# Fitting a nanobody to a helix-turn-helix regulator

A phenylalanine ring sits on one helix of our target, a bacterial helix-turn-helix transcriptional regulator, offering a nonpolar surface to a binder. The same site includes charged side chains and a patch of valines and prolines.

Target sequence: MTCSKLCPIEETVKLIGHKWKVLILRNLHDNGTQRFSELENGINGISQKMLTQQLRQMEADGLIIRKVYPEVPPKVEYSLSELGRSLKPVLDSMNIWGENYIKANKHLYKD

Starting nanobody: QVQLVESGGGLVQPGRSLRLSCAASGYILDGLLNAWYRQAPGKQRELVASIVDEDKIYYADSVKGRFTISRDNGKNTVYLQMNSLKPEDTAVYYCNVEGDKYWGQGTQVTVSS

Predicted structure:
């Protein structure tokens, strides 16, 4: 059966269907509020350009909140929105499935 | 390798203007915290202005109305337009990205008759 014009799983994929978005969400779920440099350091392999682009998209989609503190010292912080927090069961399910996949397929993972 | 290069400093008379530039390489400024700080001899470094987005701008009270921070994302450069300069504005001006993470070398601004 094909999806109707409104396909729920397609809508989910539009919001979080990128490796970096899932990893950013997990980092914020695990660590709470983060600065850009903390996210950059905490997500192995992400470039500065990619992190900037992903955070911009995720803020526009309402998944994260970007708070700008103009006082001294000025800072920018990222945290989960209510919508972003609601994705925890989805991320947990993805992680559980991934754990089982890795366990069953250890031969695909070197070193 | 991230480099921030300030330019545009100099010696000027009170009431004149200067425009400082901070050109960045190795890091994209758009979407990040960009700031100008200054430090006069024997004083602590102080925030002058900051910009995150075109509409998220802060100015210290001492420069409000006289200084304007801006960013040209196409040139990956942050500017500080300094009008109506006063002797109290004399300092080394530093460009900063992401709080304490990246700093320029500084450019001297001297306002004296």
């Amino acid at each position: 059966m094909t999806c109707s014009k409104l396909c729920p799983i397609e809508e989910t994929v539009k919001l979080i269907g990128h490796k970096w978005k899932v990893l950013i969400l997990r980092n914020l779920h695990d660590n709470g509020t983060q600065r850009f440099s903390e996210l950059e350091n905490g997500i192995n392999g992400i470039s500065q350009k990619m992190l900037t682009q992903q955070l911009r998209q995720m803020e526009a989609d309402g998944l994260i909140i970007r708070k700008v503190y103009p006082e001294v010292p000025p800072k920018v912080e990222y945290s989960l929105s209510e919508l972003g927090r609601s994705l925890k069961p989805v991320l947990d399910s993805m992680n559980i499935w991934g754990e089982n996949y890795i366990k069953a397929n250890k031969h695909l993972y070197k070193d | 390798q991230v480099q921030l290069v300030e330019s545009g400093g100099g010696l000027v008379q009170p009431g004149r203007s200067l425009r400082l530039s901070c050109a960045a390489s190795g890091y994209i400024l758009d979407g990040l915290l960009n700031a100008w700080y200054r430090q006069a001899p024997g004083k602590q470094r102080e925030l002058v202005a900051s910009i995150v987005d075109e509409d998220k701008i802060y100015y210290a009270d001492s420069v409000k109305g006289r200084f304007t921070i801006s960013r040209d994302n196409g040139k990956n450069t942050v500017y500080l337009q300094m009008n109506s300069l006063k002797p109290e504005d004399t300092a080394v001006y530093y460009c900063n990205v992401e709080g304490d993470k990246y700093w320029g070398q500084g450019t001297q601004v001297t306002v004296s008759s």

All structures and binding outcomes here are computed predictions, and none has been measured. Numbering is sequential along each chain and follows no antibody scheme.

That phenylalanine is target F36, initially met by the binder's L32 and E98, from the CDR1 and CDR3 loops. Binder D30, D53 and K101 form salt bridges with target R56, R66 and E40, respectively. Each variant is made from, and compared with, the best design so far, called the baseline.

## 1. D53S

Should D53S be considered a downgrade from the baseline?

Prediction: Yes, a downgrade. In CDR2, D53 pairs with target R66, whereas neutral serine finds no lasting partner. The binder also shifts, losing hydrogen bonds to target E40 and Q48, so the salt bridge may help hold the starting orientation. The baseline stays.

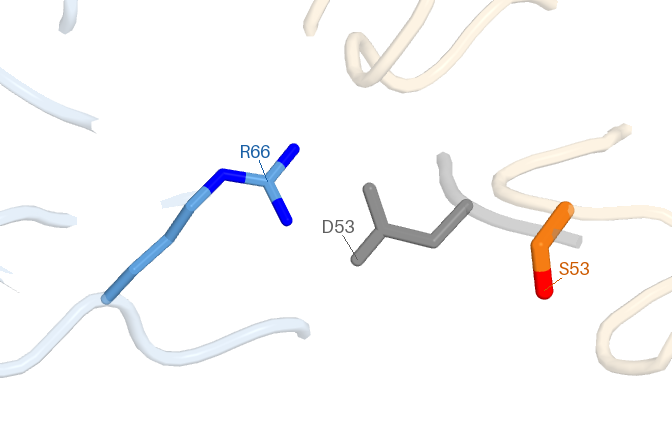
D53S near target R66, with the old side chain gray, the new one orange and the target blue. The close-ups each come from a single predicted structure, whose polar contacts are dashed; the description keeps to bonds found in a majority of the models.

## 2. L32R+E98S

Is L32R+E98S expected to weaken or strengthen the binder's grip?

Prediction: It weakens it greatly, and the pair is dropped. Both original side chains rest against target F36, and the variant cannot be placed reliably. Charged arginine and short serine probably cover the ring poorly, though their effects cannot be separated.

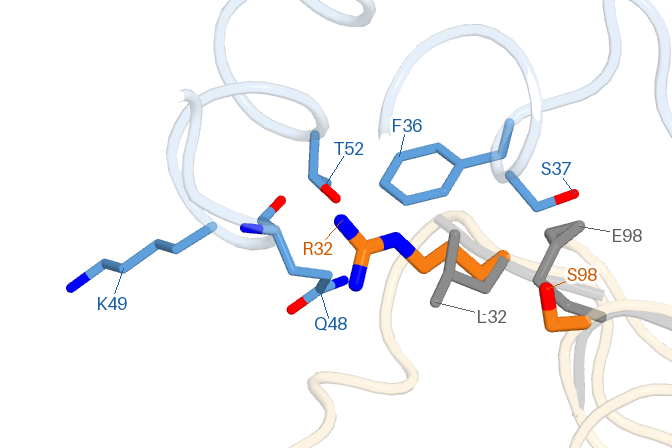
L32R+E98S laid onto the earlier pose, near target F36, Q48 and T52.

## 3. D30G+K101E

After D30G+K101E, is the binder predicted to attach better?

Prediction: No, far less well. Glycine removes the charge that pairs with target R56, while glutamate puts an acid where lysine paired with the acidic target E40. No dependable pose emerges, plausibly because two salt bridges go at once. Neither substitution is kept.

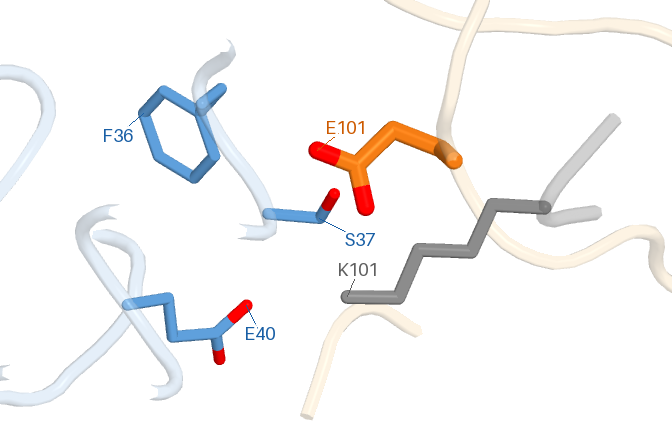
K101E beside target F36, S37 and E40.

## 4. L33F+S50W

Is L33F+S50W an improvement over the baseline?

Prediction: Yes, an improvement, and it becomes the baseline. L33 in CDR1 and S50 in CDR2 both touched target P74. In a shifted pose, F33 lies across target V68, P70 and V76, and W50 meets P70. Framework Y37 gains a hydrogen bond to the target's P70 backbone and contacts with V72 and P74.

Aromatic rings suit this nonpolar patch, although neither substitution can take sole credit here. Binder V52 loses its contacts with the valines, and D53 trades target R66 for R56.

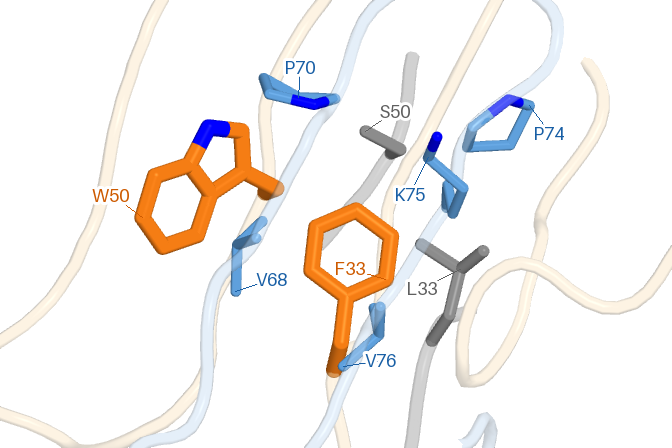
L33F+S50W with target V68, P70, P74 and V76.

## 5. D53S+G99A

What is the expected affinity change for D53S+G99A?

Prediction: A large decrease, so the baseline stands. Serine gives up the salt bridge to target R56. In CDR3, G99's backbone hydrogen bond to target R35 gives way to alanine contacts with P74, K75 and V76. The added packing apparently cannot repay two lost polar interactions.

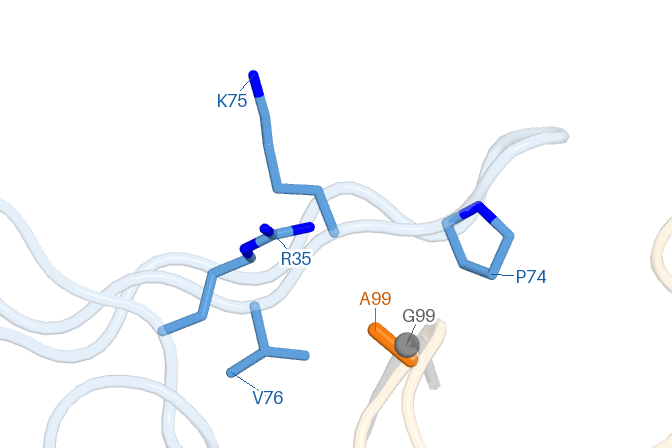
G99A with target R35, P74, K75 and V76.

## 6. F33W+W50F

Does F33W+W50F count as a downgrade?

Prediction: Yes, a severe one, and it is discarded. F33 covers target V68, P70 and V76, with W50 also on P70, but swapping the rings leaves no trustworthy pose. Both positions remain aromatic, which suggests that the placement of bulk matters.

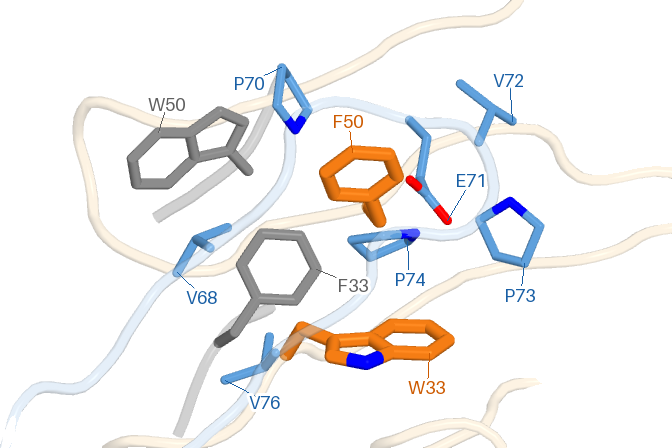
F33W+W50F beside target V68, P70, P74 and V76.

## 7. L32G

Does L32G loosen or tighten the modelled grip?

Prediction: It loosens it sharply, so leucine stays. L32 leans on target F36, while glycine only grazes R56 and R66. Hydrogen bonds to target Q48 and the P70 backbone also disappear. Leucine may both cover the ring and steady CDR1.

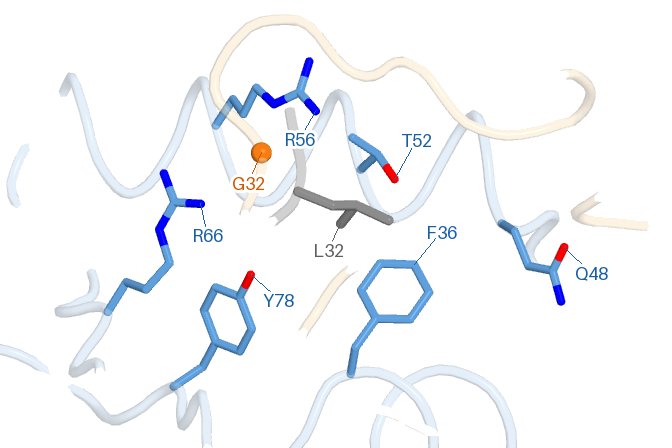
L32G among target F36, Q48, R56 and R66.

## 8. G99T

Should we expect the binder to attach better after G99T?

Prediction: No, much less well, and glycine is retained. Its backbone hydrogen bond to target R35 is lost, and threonine makes no consistent contact. Framework Y37 loses its bond to target P70, and W103 leaves P74. The alanine variant also lost the R35 bond, so this loop may need glycine's small size or backbone freedom.

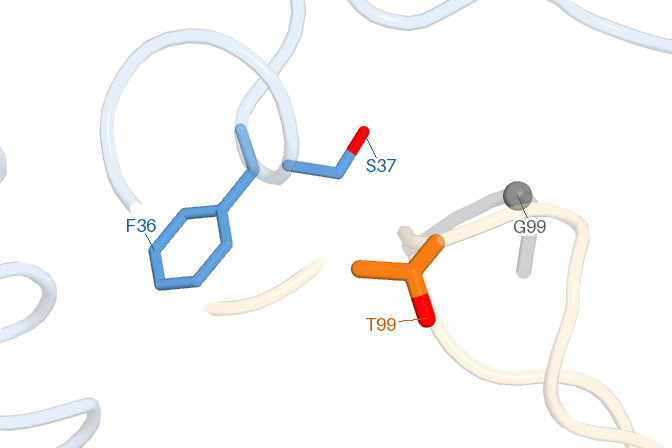
G99T near target F36 and S37, with the old binder laid onto the new pose.

## 9. D30N+D53L

Does D30N+D53L improve on the baseline?

Prediction: No, it is a step backward and is set aside. In this baseline D30 only brushes target T52 and R56, as does asparagine. L53 rests against R56 but cannot reproduce aspartate's salt bridge. That lost charge pairing is the likelier cause, though it is not isolated.

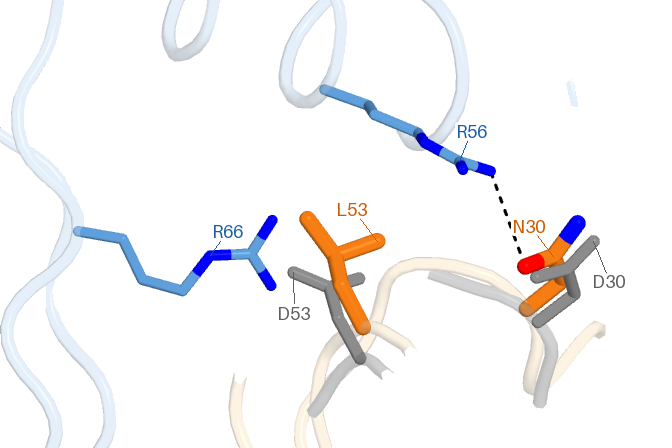
D30N+D53L beside target R56 and R66.

## 10. Y27L+D53R

How is affinity expected to change with Y27L+D53R?

Prediction: It falls steeply, and the baseline holds. In CDR1, Y27 lies against target F36 and Q48, while binder D53 pairs with target R56. The variant has no reliable pose. Losing the aromatic ring, bringing two arginines together, or both could be responsible.

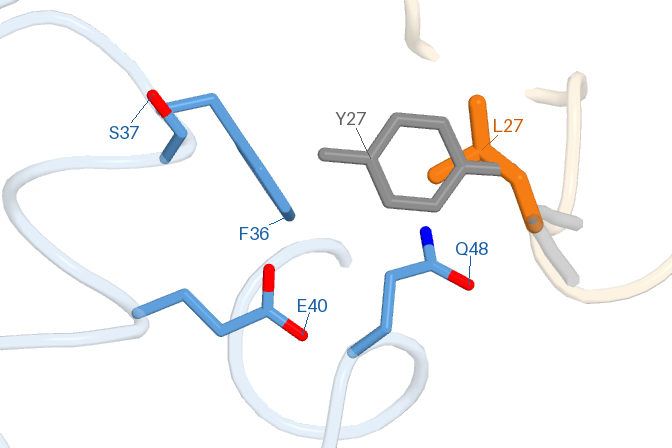
Y27L laid onto the earlier pose, near target F36, E40 and Q48.

## 11. I28Q+F33M

Is I28Q+F33M a downgrade from the baseline?

Prediction: Yes, a large one, and neither change survives. Q28 keeps the backbone hydrogen bond to target Q48 but loses isoleucine's contact with K49. M33 reaches target V68 and V76 but misses P70, and binder Y37 loses its hold on P70 and V72. Either flexible replacement may pack less snugly than the original.

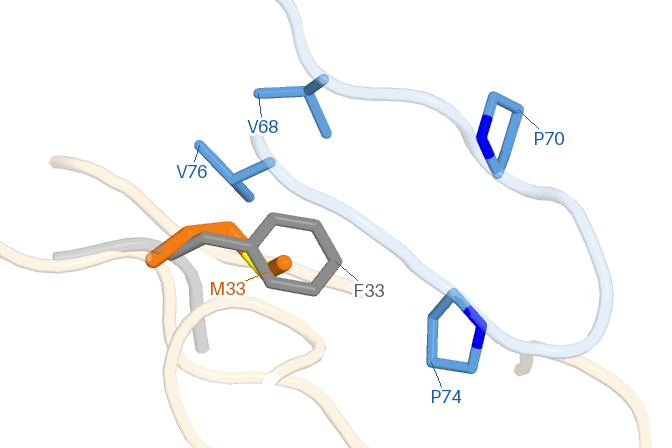
F33M with target V68, P70, P74 and V76.

## 12. W50G

Should W50G weaken or strengthen the predicted grip?

Prediction: It strengthens it, giving a new baseline. Tryptophan touched target P70, and glycine has no steady contact of its own. However, binder Y58 now settles against target V68 and P70, and L32 adds target T52. Removing the bulky ring may let its neighbours fit better, which also hints that F33 drove the earlier gain.

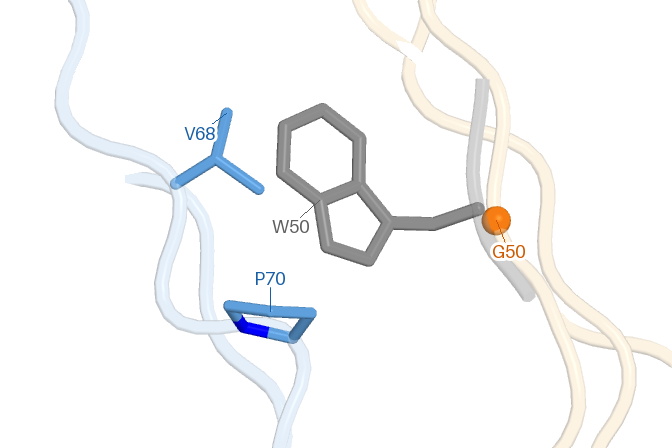
W50G beside target V68 and P70.

## 13. F33W

Does the modelled binder attach better with F33W?

Prediction: No, far less well, so F33 remains. Tryptophan sits on target P73 and P74 instead of V68, P70 and V76. The binder shifts, gaining salt bridges to target R66 and E40 but losing Y27's contact with F36 and Y37's bond to P70. The larger ring seems too big for phenylalanine's place.

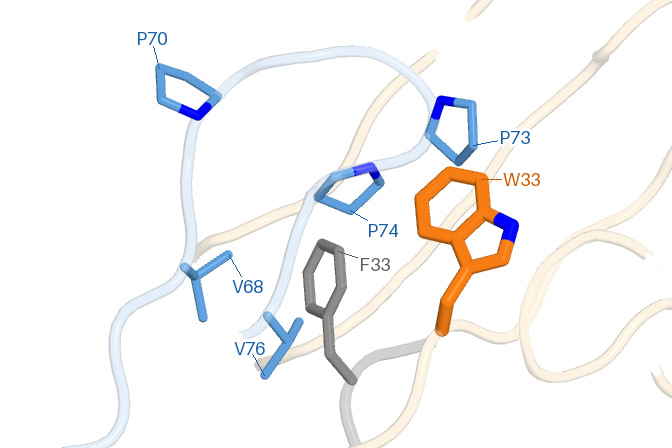
F33W among target V68, P70, P73, P74 and V76.

## 14. G31R

Is G31R an improvement on the baseline?

Prediction: No, it is a large step backward and is not kept. Like G31 in CDR1, arginine bonds to target R66 through its backbone. It adds a salt bridge to target E59, but presses its positive charge close to R56 and R66. The pose shifts and binder F33 leaves target V68 and P70, so repulsion and crowding probably outweigh the new bridge.

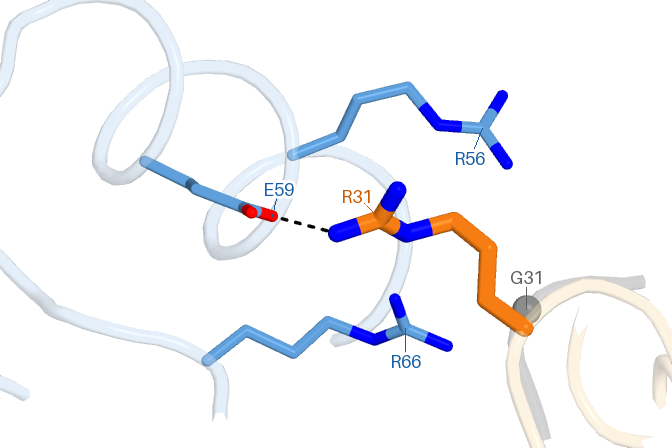
G31R near target R56, E59 and R66, with the old binder laid onto the new pose.

## 15. D30L

What affinity change should we expect from D30L?

Prediction: A large decrease, so aspartate stays. In the current baseline, D30 forms a salt bridge with target R56, whereas leucine merely skims T52. Binder F33 and Y37 also lose their contacts with target P70, suggesting that the bridge helps position the wider interface.

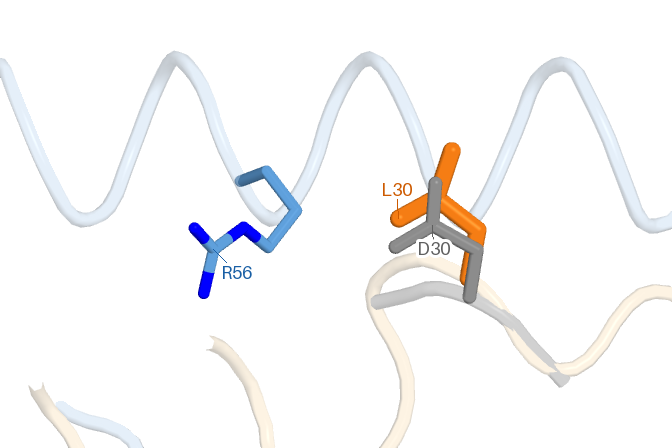
D30L beside target R56.

## 16. L32K

Would L32K be a downgrade?

Prediction: Yes, a major one, and the baseline is unchanged. Leucine nestles against target F36 and T52, while the lysine variant has no convincing pose. Together with the glycine and arginine variants, this points to a need for nonpolar bulk here.

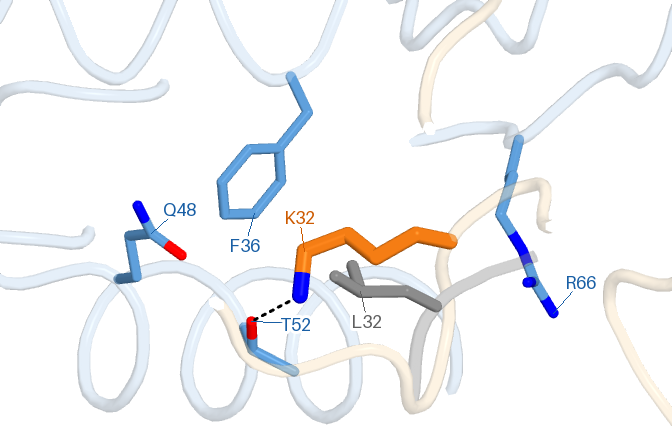
L32K among target F36, Q48, T52 and R66.

## What this target wants

The best design is variant 12, which differs from the start by L33F+S50G. Its predicted binding is far better than the starting nanobody's, with moderate confidence in the modelled interface.

Final sequence: QVQLVESGGGLVQPGRSLRLSCAASGYILDGLFNAWYRQAPGKQRELVAGIVDEDKIYYADSVKGRFTISRDNGKNTVYLQMNSLKPEDTAVYYCNVEGDKYWGQGTQVTVSS

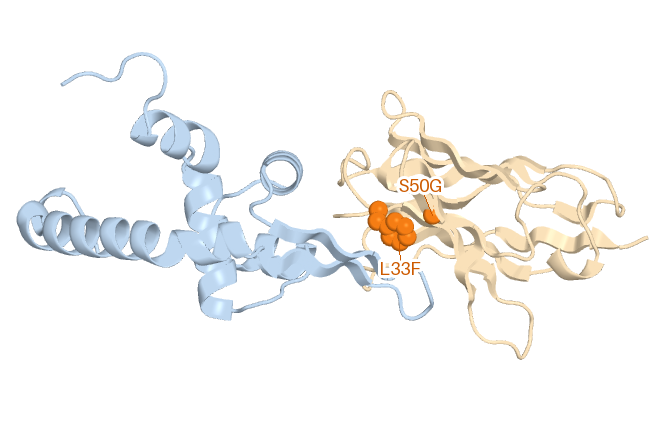
The final complex, with the target pale blue, the binder pale orange and side chains that differ from the start as orange spheres.

The predictions favor a binder that covers two nonpolar areas. Target F36 is met by binder Y27, L32 and E98. The evidence is clearest for leucine at 32, since the other two were changed only in pairs. The valine and proline patch favors phenylalanine at binder position 33, supported by Y58 and framework Y37, R45, L47 and W103. Glycine at 50 does better than tryptophan, apparently by leaving room.

Polar contacts seem to align this packing. The predictions favor aspartate at binder position 30 opposite target R56, and glycines at 31 and 99, whose backbones bond to target R66 and R35. They also favor keeping D53, as every variant replacing it fared worse, and preserving Y37's hydrogen bond to the target's P70 backbone.

They argue against positive charge or glycine at binder position 32, tryptophan at 33, added bulk at 99, and arginine near the target's own arginines. A new contact appears to be worth little if it displaces the ones already holding the binder in position.